# A helical minibinder against ribosomal protein uS5

The starting design is a 65-residue minibinder with three helices. Its second helix lies against a partly hydrophobic surface near the C-terminus of the target, the small ribosomal subunit protein uS5 from Rickettsiaceae (possibly a single domain of it). Its third helix presents acidic side chains to basic target loops. All structures and outcomes here come from prediction and may not reflect real binding.

Target sequence: MFKEEIVVEHLVNVNRVTKVVKGGRRFSFSACVVLGNKAGKVGYGHGKAKEVGEARLKALQNAKKYMIEVPLYKGRTIHYDVYGKSGAAKVMLRRARAGTGIIAGGAMRFIFDSLGIQDVVAKSFGSSNSYLMIAATLNALKQLETPRVIAERRGLRLNELSVTIYKTFHEG

Starting design: SLEERVEMLRKEFEELMELRREAVKAGNKEKAENIKILMWVLPEEYGDEDEGIEDVVDEFMEELQ

Folding the sequences together gives this model.
């Protein structure tokens, strides 16, 4: 098996974090990174450090650690609608026709682009926190399975579906 | 031919959608869900790589949801 390469990296945000300590204030930076191979694999990571570059590097390392693989319909959209949540963040992801484009709020677009999704409609509800929105989106995407896998698990066969259709198709 | 496959898939989807509506009306959630899953799988038999087949699939997936 060939190792899949990461081909895209998105810096979702960078926040300066202030800590009040004896003797004044200290600053650190928090960075969130989304990365992927544009072929169904995506990761998300968070990092914190005294310098932005170091925070980003830590986020990148963390994102590589938590990569997930998402089965896509024809490499461009999701197979069916899914719902996800994380804390107060809630998202609904909808399958979309070719040519729709990515219709999604800010942070969610990074995930879809990293996966190689070209067509999807996403709505977010509740919290608009980027971290929670990304987590909710990933939780939704983790639920996806190819329809064939689902059918096999449930013991469904096309000939059962198409008893009437099979007869029409094969009997005239 | 692609045109024949497109028409056949459309007719099968229309029939399945009616069966699913009947199952939902009857409260048979398991049957309704199983029909939906099979509608997701069925296009593979018709060559889901072809644009005409994909158009039919997309049309019905919007209605299914």
């Amino acid at each position: 098996m060939f190792k899949e390469e990461i081909v895209v990296e998105h810096l979702v945000n960078v926040n300066r974090v202030t800590k009040v300590v004896k003797g004044g204030r200290r600053f650190s930076f928090s960075a969130c990174v989304v990365l992927g191979n544009k072929a169904g694999k995506v990761g998300y990571g968070h990092g914190k450090a005294k310098e932005v570059g170091e925070a980003r590097l830590k986020a990148l390392q963390n994102a590589k650690k938590y990569m997930i693989e998402v089965p896509l319909y024809k490499g461009r959209t999701i197979h069916y609608d899914v719902y996800g949540k994380s804390g107060a963040a809630k998202v609904m992801l909808r399958r979309a026709r070719a040519g729709t484009g990515i219709i999604a709020g800010g942070a969610m677009r990074f995930i879809f682009d990293s996966l190689g999704i070209q067509d999807v409609v996403a709505k977010s509800f509740g919290s608009s926190n980027s971290y929670l929105m990304i987590a909710a989106t990933l939780n939704a995407l983790k639920q996806l399975e190819t329809p064939r896998v689902i059918a096999e698990r449930r013991g469904l066969r096309l000939n059962e579906l198409s008893v009437t259709i099979y007869k029409t198709f094969h009997e005239g | 031919s692609l045109e024949e496959r497109v028409e056949m898939l459309r007719k099968e989807f229309e029939e399945l959608m009616e069966l699913r509506r009947e199952a939902v009306k009857a409260g048979n959630k398991e049957k309704a869900e199983n029909i939906k899953i099979l509608m997701w799988v069925l296009p593979e038999e018709y060559g889901d790589e072809d644009e005409g087949i994909e158009d039919v699939v997309d049309e019905f997936m919007e209605e299914l949801q």

Each trial makes one or two replacements in the baseline, the best design up to that point.

## Along the second helix

Trial 1 changes the binder's glutamate 44, which forms a salt bridge with target Arg148, to serine. Modelling places the variant below the baseline, and it is set aside. No reliable pose emerges. Serine is short and uncharged, so loss of the ion pair is the likely cause.

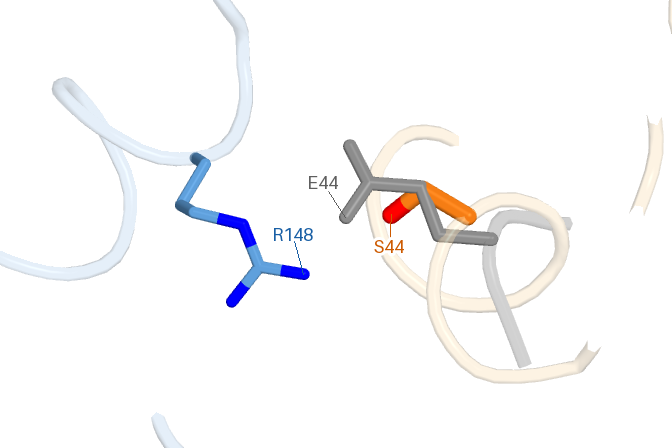
Glutamate 44 to serine, overlaid on the earlier pose near target Arg148, with the old side chain gray, the new one orange and target residues blue. Only one of the repeated predictions is pictured each time, with dashes for its possible hydrogen bonds; the text counts only contacts that most of the models share.

Trial 2 changes tryptophan 40, which rests against target Tyr80 and Pro147, to leucine. The replacement is predicted to strengthen binding greatly and enters the baseline. Leucine keeps both partners, and binder Glu45 gains a salt bridge to target Arg148, although a few contacts elsewhere lapse. The smaller side chain may let the helix settle more comfortably.

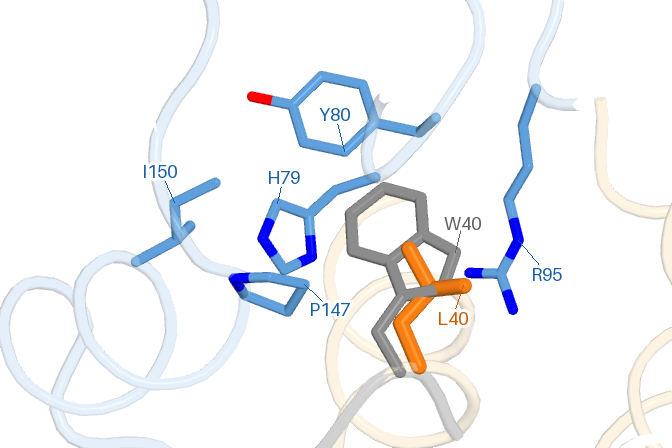
Tryptophan 40 to leucine, with target His79, Tyr80, Arg95, Pro147 and Ile150.

Trial 3 changes asparagine 34 to aspartate. The asparagine hydrogen-bonds to target Arg154 and lies against target Leu156. The predicted result is much worse, and Asn34 stays. The model finds no dependable pose, so contacts cannot explain why an acid fares poorly beside an arginine.

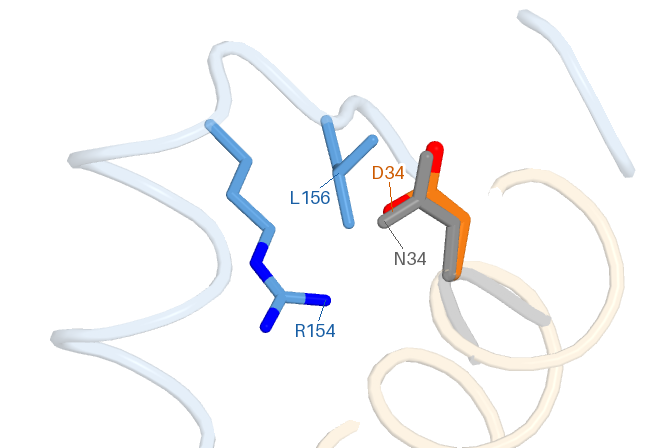
Asparagine 34 to aspartate, overlaid on the earlier pose, with target Arg154 and Leu156.

Trial 4 changes glutamate 44, the partner of target Arg148, to tyrosine. The computed ranking puts this below the baseline, which stands. The ring lies against the arginine, but such contact appears to be a poor substitute for an opposite charge.

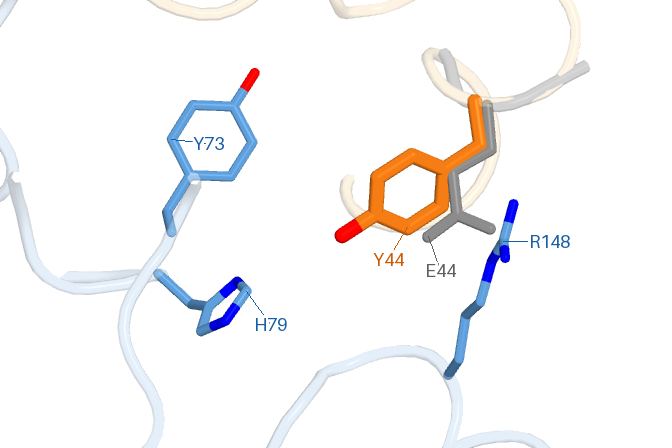
Glutamate 44 to tyrosine, with target Tyr73, His79 and Arg148.

Trial 5 changes the same salt-bridging glutamate 44 to glutamine. Predicted binding weakens, and the glutamate is retained. Glutamine still hydrogen-bonds to target Arg148. Because the two side chains are nearly identical in shape, the comparison points to the value of the charge itself.

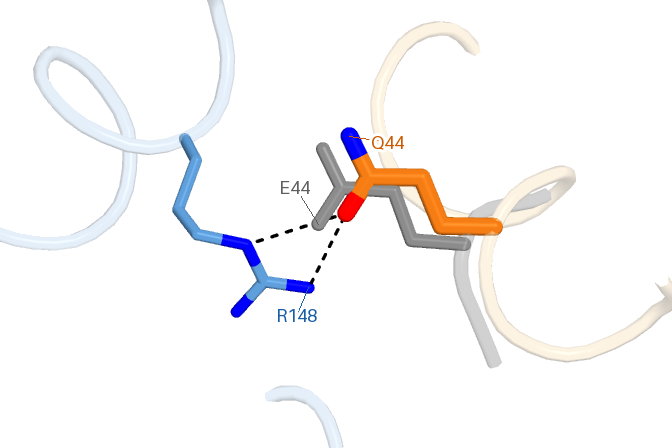
Glutamate 44 to glutamine, with target Arg148.

## The connecting loop and the leucine-rich patch

Trial 6 changes aspartate 48, in the loop after the second helix, to threonine. The old residue makes a backbone hydrogen bond to target Lys74. The prediction is better, and Thr48 is carried forward. The backbone bond persists, while binder Glu54 now touches and hydrogen-bonds to target Tyr73. The benefit may therefore be indirect, arising from how the loop positions the third helix.

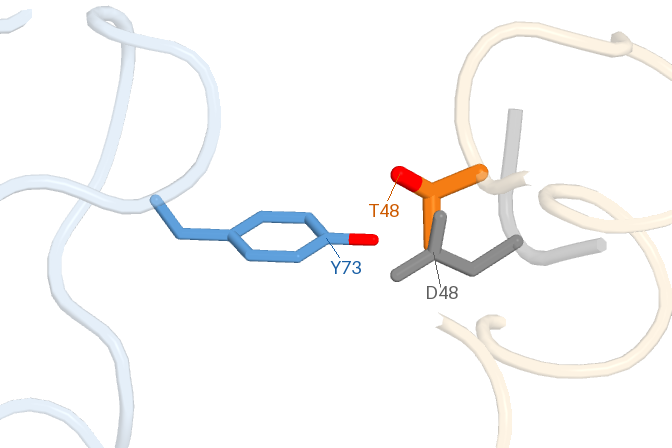
Aspartate 48 to threonine, with target Tyr73.

Trial 7 changes asparagine 34 to aspartate in this new baseline, where the amide still meets target Arg154 and Leu156. Modelling places the variant far below the baseline, again without a trustworthy pose, and it is dropped. Placing a charge beside a leucine may carry a desolvation cost, though this is conjecture.

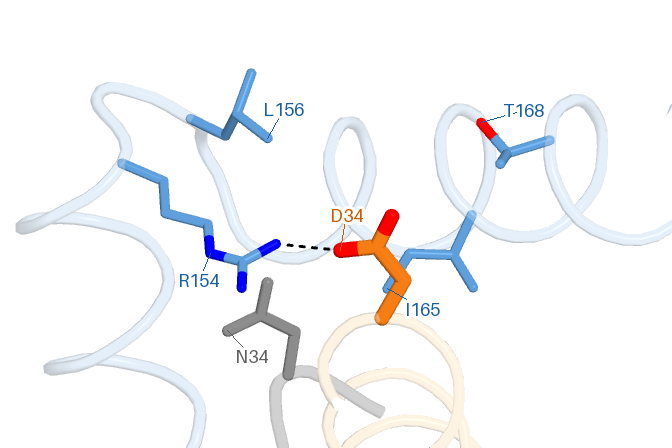
Asparagine 34 to aspartate, with target Arg154, Leu156, Ile165 and Thr168.

Trial 8 changes leucine 38, which nestles among target Leu156, Leu158 and Leu161, to methionine. Binding is predicted to fall sharply, so the leucine remains. The variant has no well-defined pose. Methionine is also hydrophobic, but it is longer, unbranched and more flexible, which suggests that this patch selects for shape.

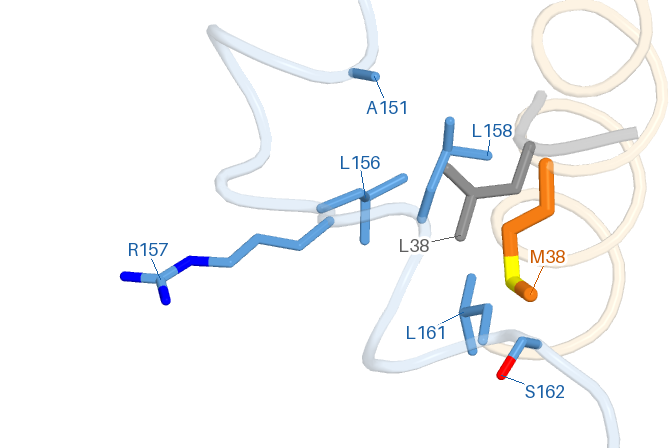
Leucine 38 to methionine, overlaid on the earlier pose, with target Ala151, Leu156, Arg157, Leu158, Leu161 and Ser162.

## The first helix and the polar margins

Trial 9 combines glutamate 12 to aspartate with glutamate 15 to methionine, both in the first helix. Glu12 only grazes target Ser162 and Val163, and Glu15 has no lasting target contact. The pair is computed to be better and joins the baseline. Both new residues touch target Val163, and Asp12 hydrogen-bonds to the backbone and side chain of target Thr164. Binder Asp58 loses a backbone hydrogen bond to target Arg97. The first helix seems to gain a firmer hold, but the credit cannot be divided between the replacements.

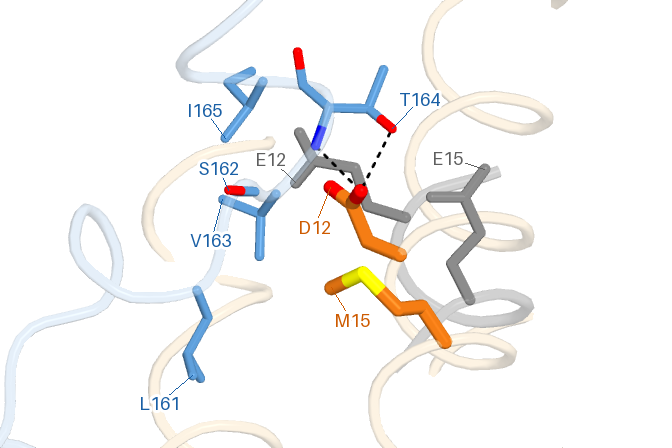
Glutamate 12 to aspartate and glutamate 15 to methionine, with target Leu161, Ser162, Val163, Thr164 and Ile165.

Trial 10 changes glutamate 49, a loop residue that just brushes target Lys74, to aspartate. The variant is modelled as roughly level with the baseline and is not adopted. The shorter acid makes no persistent target contact, and there was probably little to lose.

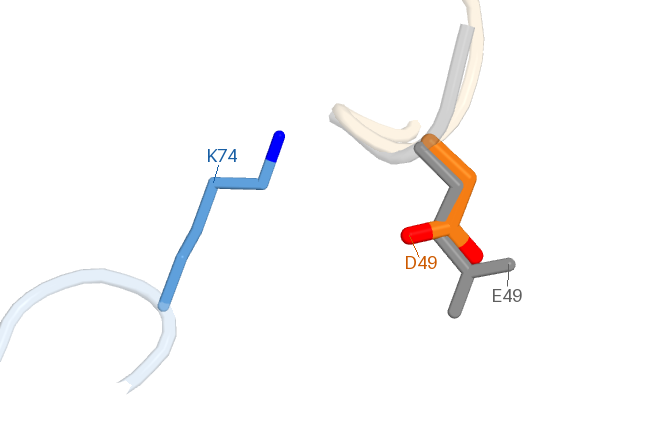
Glutamate 49 to aspartate, with target Lys74.

Trial 11 changes glutamate 44, still paired with target Arg148, to arginine. Predicted binding drops steeply, and the baseline holds. No convincing pose is found. Reversing the charge presumably turns attraction into repulsion, consistent with the smaller penalties for the three neutral residues tried here.

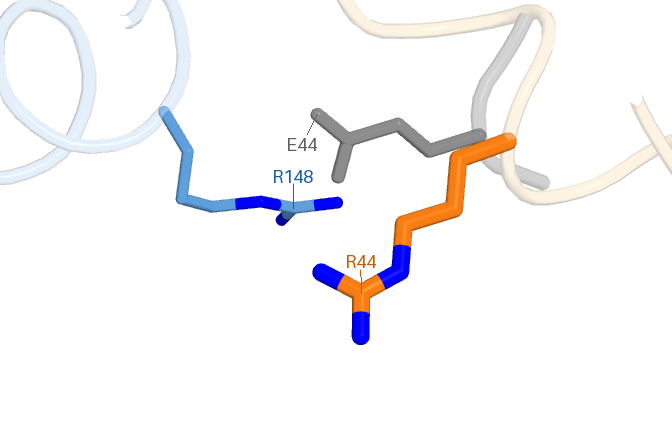
Glutamate 44 to arginine, overlaid on the earlier pose, with target Arg148.

Trial 12 changes aspartate 12, which touches target Val163 and hydrogen-bonds to target Thr164, to tyrosine. The predicted result is worse, and the replacement is discarded. Tyrosine leans on target Ile165 instead, and binder Asp58 recovers its backbone bond to target Arg97. These gains apparently do not repay the lost bonds to the threonine.

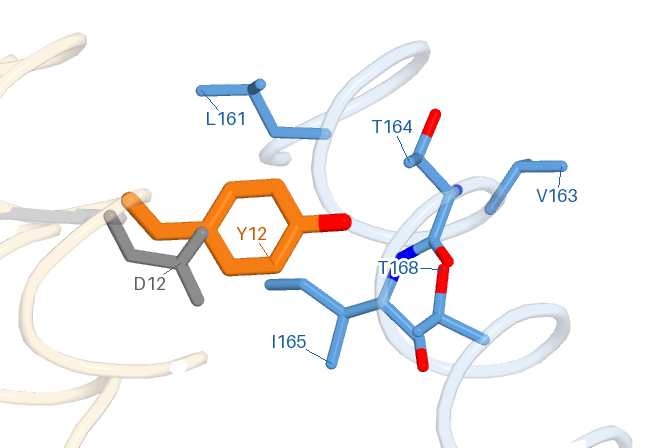
Aspartate 12 to tyrosine, with target Leu161, Val163, Thr164, Ile165 and Thr168.

Trial 13 changes aspartate 12, with those same contacts, to isoleucine. Modelling ranks it below the baseline, so Asp12 stays. Isoleucine reaches target Ile165, Thr168 and Phe169, but its side chain cannot hydrogen-bond. Binder Glu45 also loses target Arg148 and Leu158, and binder Glu62 loses target Arg97. As with tyrosine, new nonpolar contact seems to be worth less than the polar anchor it displaces.

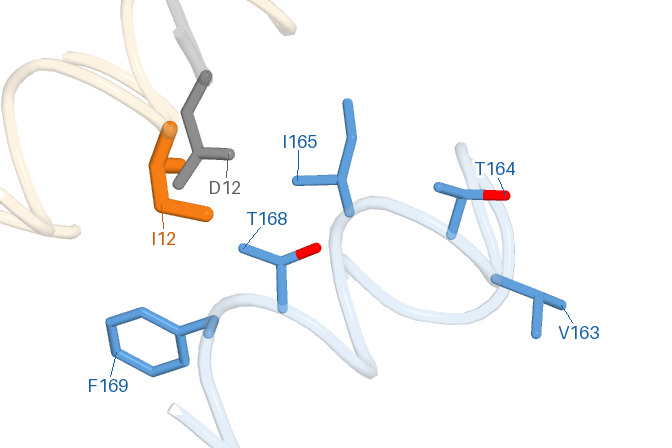
Aspartate 12 to isoleucine, with target Val163, Thr164, Ile165, Thr168 and Phe169.

## Around target Arg154

Trial 14 pairs asparagine 34 to aspartate with methionine 61 to leucine. Asn34 contacts target Arg154 and Leu156, while Met61, in the third helix, rests on target Arg95. Together the replacements reduce predicted binding, and neither is kept. Asp34 now forms a salt bridge with the arginine and still touches the leucine, and Leu61 retains its predecessor's partner. These contacts do not account for the decline, but they show that a new salt bridge need not bring a better prediction.

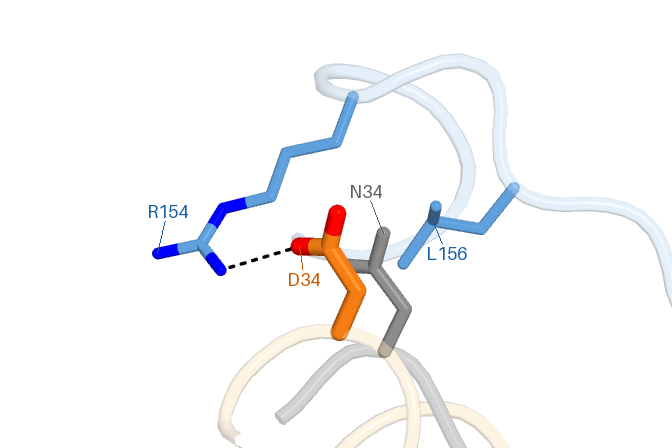
Asparagine 34 to aspartate, with target Arg154 and Leu156.

Trial 15 pairs glutamate 33 to phenylalanine with asparagine 34 to aspartate. Glu33 scarcely reaches target Arg154, the hydrogen-bond partner of Asn34. The computed outcome is about neutral, and the baseline is unchanged. Phe33 lies against target Ile150 and Arg154, while Asp34 pairs with that arginine and touches target Leu156. The ring may offset a cost of the aspartate, but neither replacement is tested alone in this baseline.

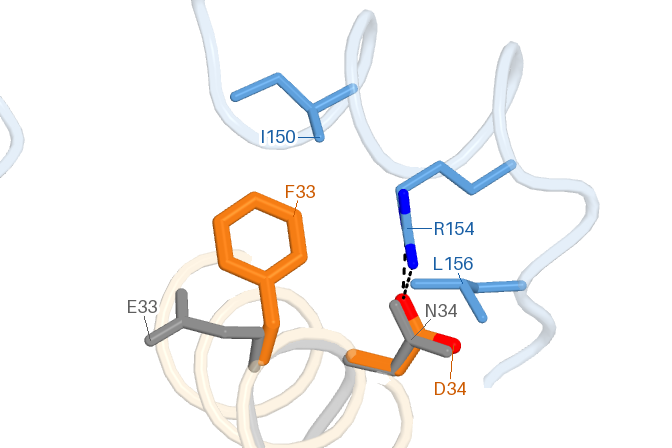
Asparagine 34 to aspartate and glutamate 33 to phenylalanine, with target Ile150, Arg154 and Leu156.

Trial 16 combines asparagine 34 to leucine with tyrosine 46 to arginine. Asn34 contacts target Arg154 and Leu156, and Tyr46 lies against target Ile165. Modelling places the pair far below the baseline, with no credible pose, and it is set aside. Leucine gives up a side-chain hydrogen bond, and arginine brings charge to a hydrophobic contact. Either or both could be responsible.

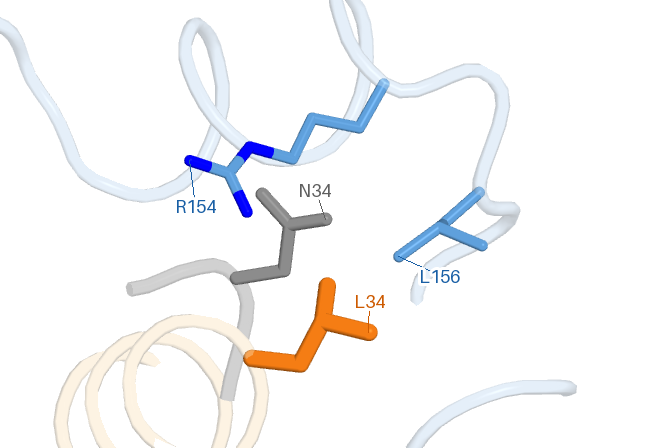
Asparagine 34 to leucine, with target Arg154 and Leu156.

## The assembled interface

The best design is the baseline from trial 9, carrying Asp12, Met15, Leu40 and Thr48. It is predicted to bind far better than the starting design, and its interface is modelled with confidence.

Final design: SLEERVEMLRKDFEMLMELRREAVKAGNKEKAENIKILMLVLPEEYGTEDEGIEDVVDEFMEELQ

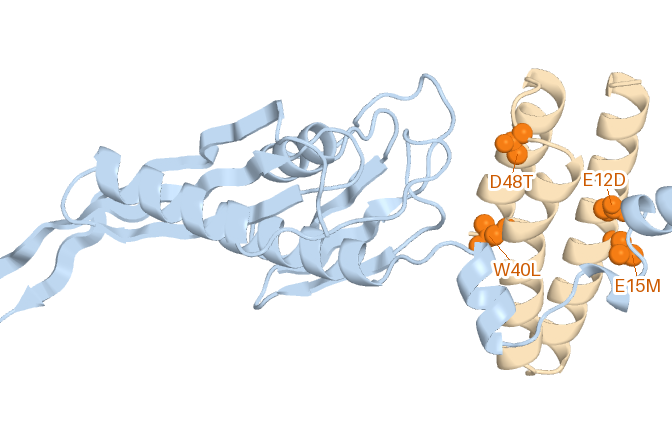
The whole final complex, with the target pale blue, the binder pale orange and side chains that differ from the start as orange spheres.

The predictions favor a well-fitted hydrophobic face on the second helix. Binder Leu38 suits the patch formed by target Leu156, Leu158 and Leu161, and leucine is preferred to tryptophan at position 40, against target Tyr80 and Pro147. Binder Leu16, Ile37, Val41, Leu42 and Tyr46 extend this surface, though none is varied alone.

Around that face, the predictions favor specific polar partners: Glu44 for target Arg148, the neutral amide of Asn34 for target Arg154, and Asp12 for target Thr164, with Met15 alongside on target Val163. Threonine is preferred to aspartate at loop position 48. Binder Glu54, Asp58 and Glu62 meet target Lys74, Arg76 and Arg97, a charge match that these trials leave untested.

The changes to avoid, on this computed evidence, are removal or reversal of the charge at position 44, methionine at 38, large hydrophobic residues at 12, and aspartate on its own at 34.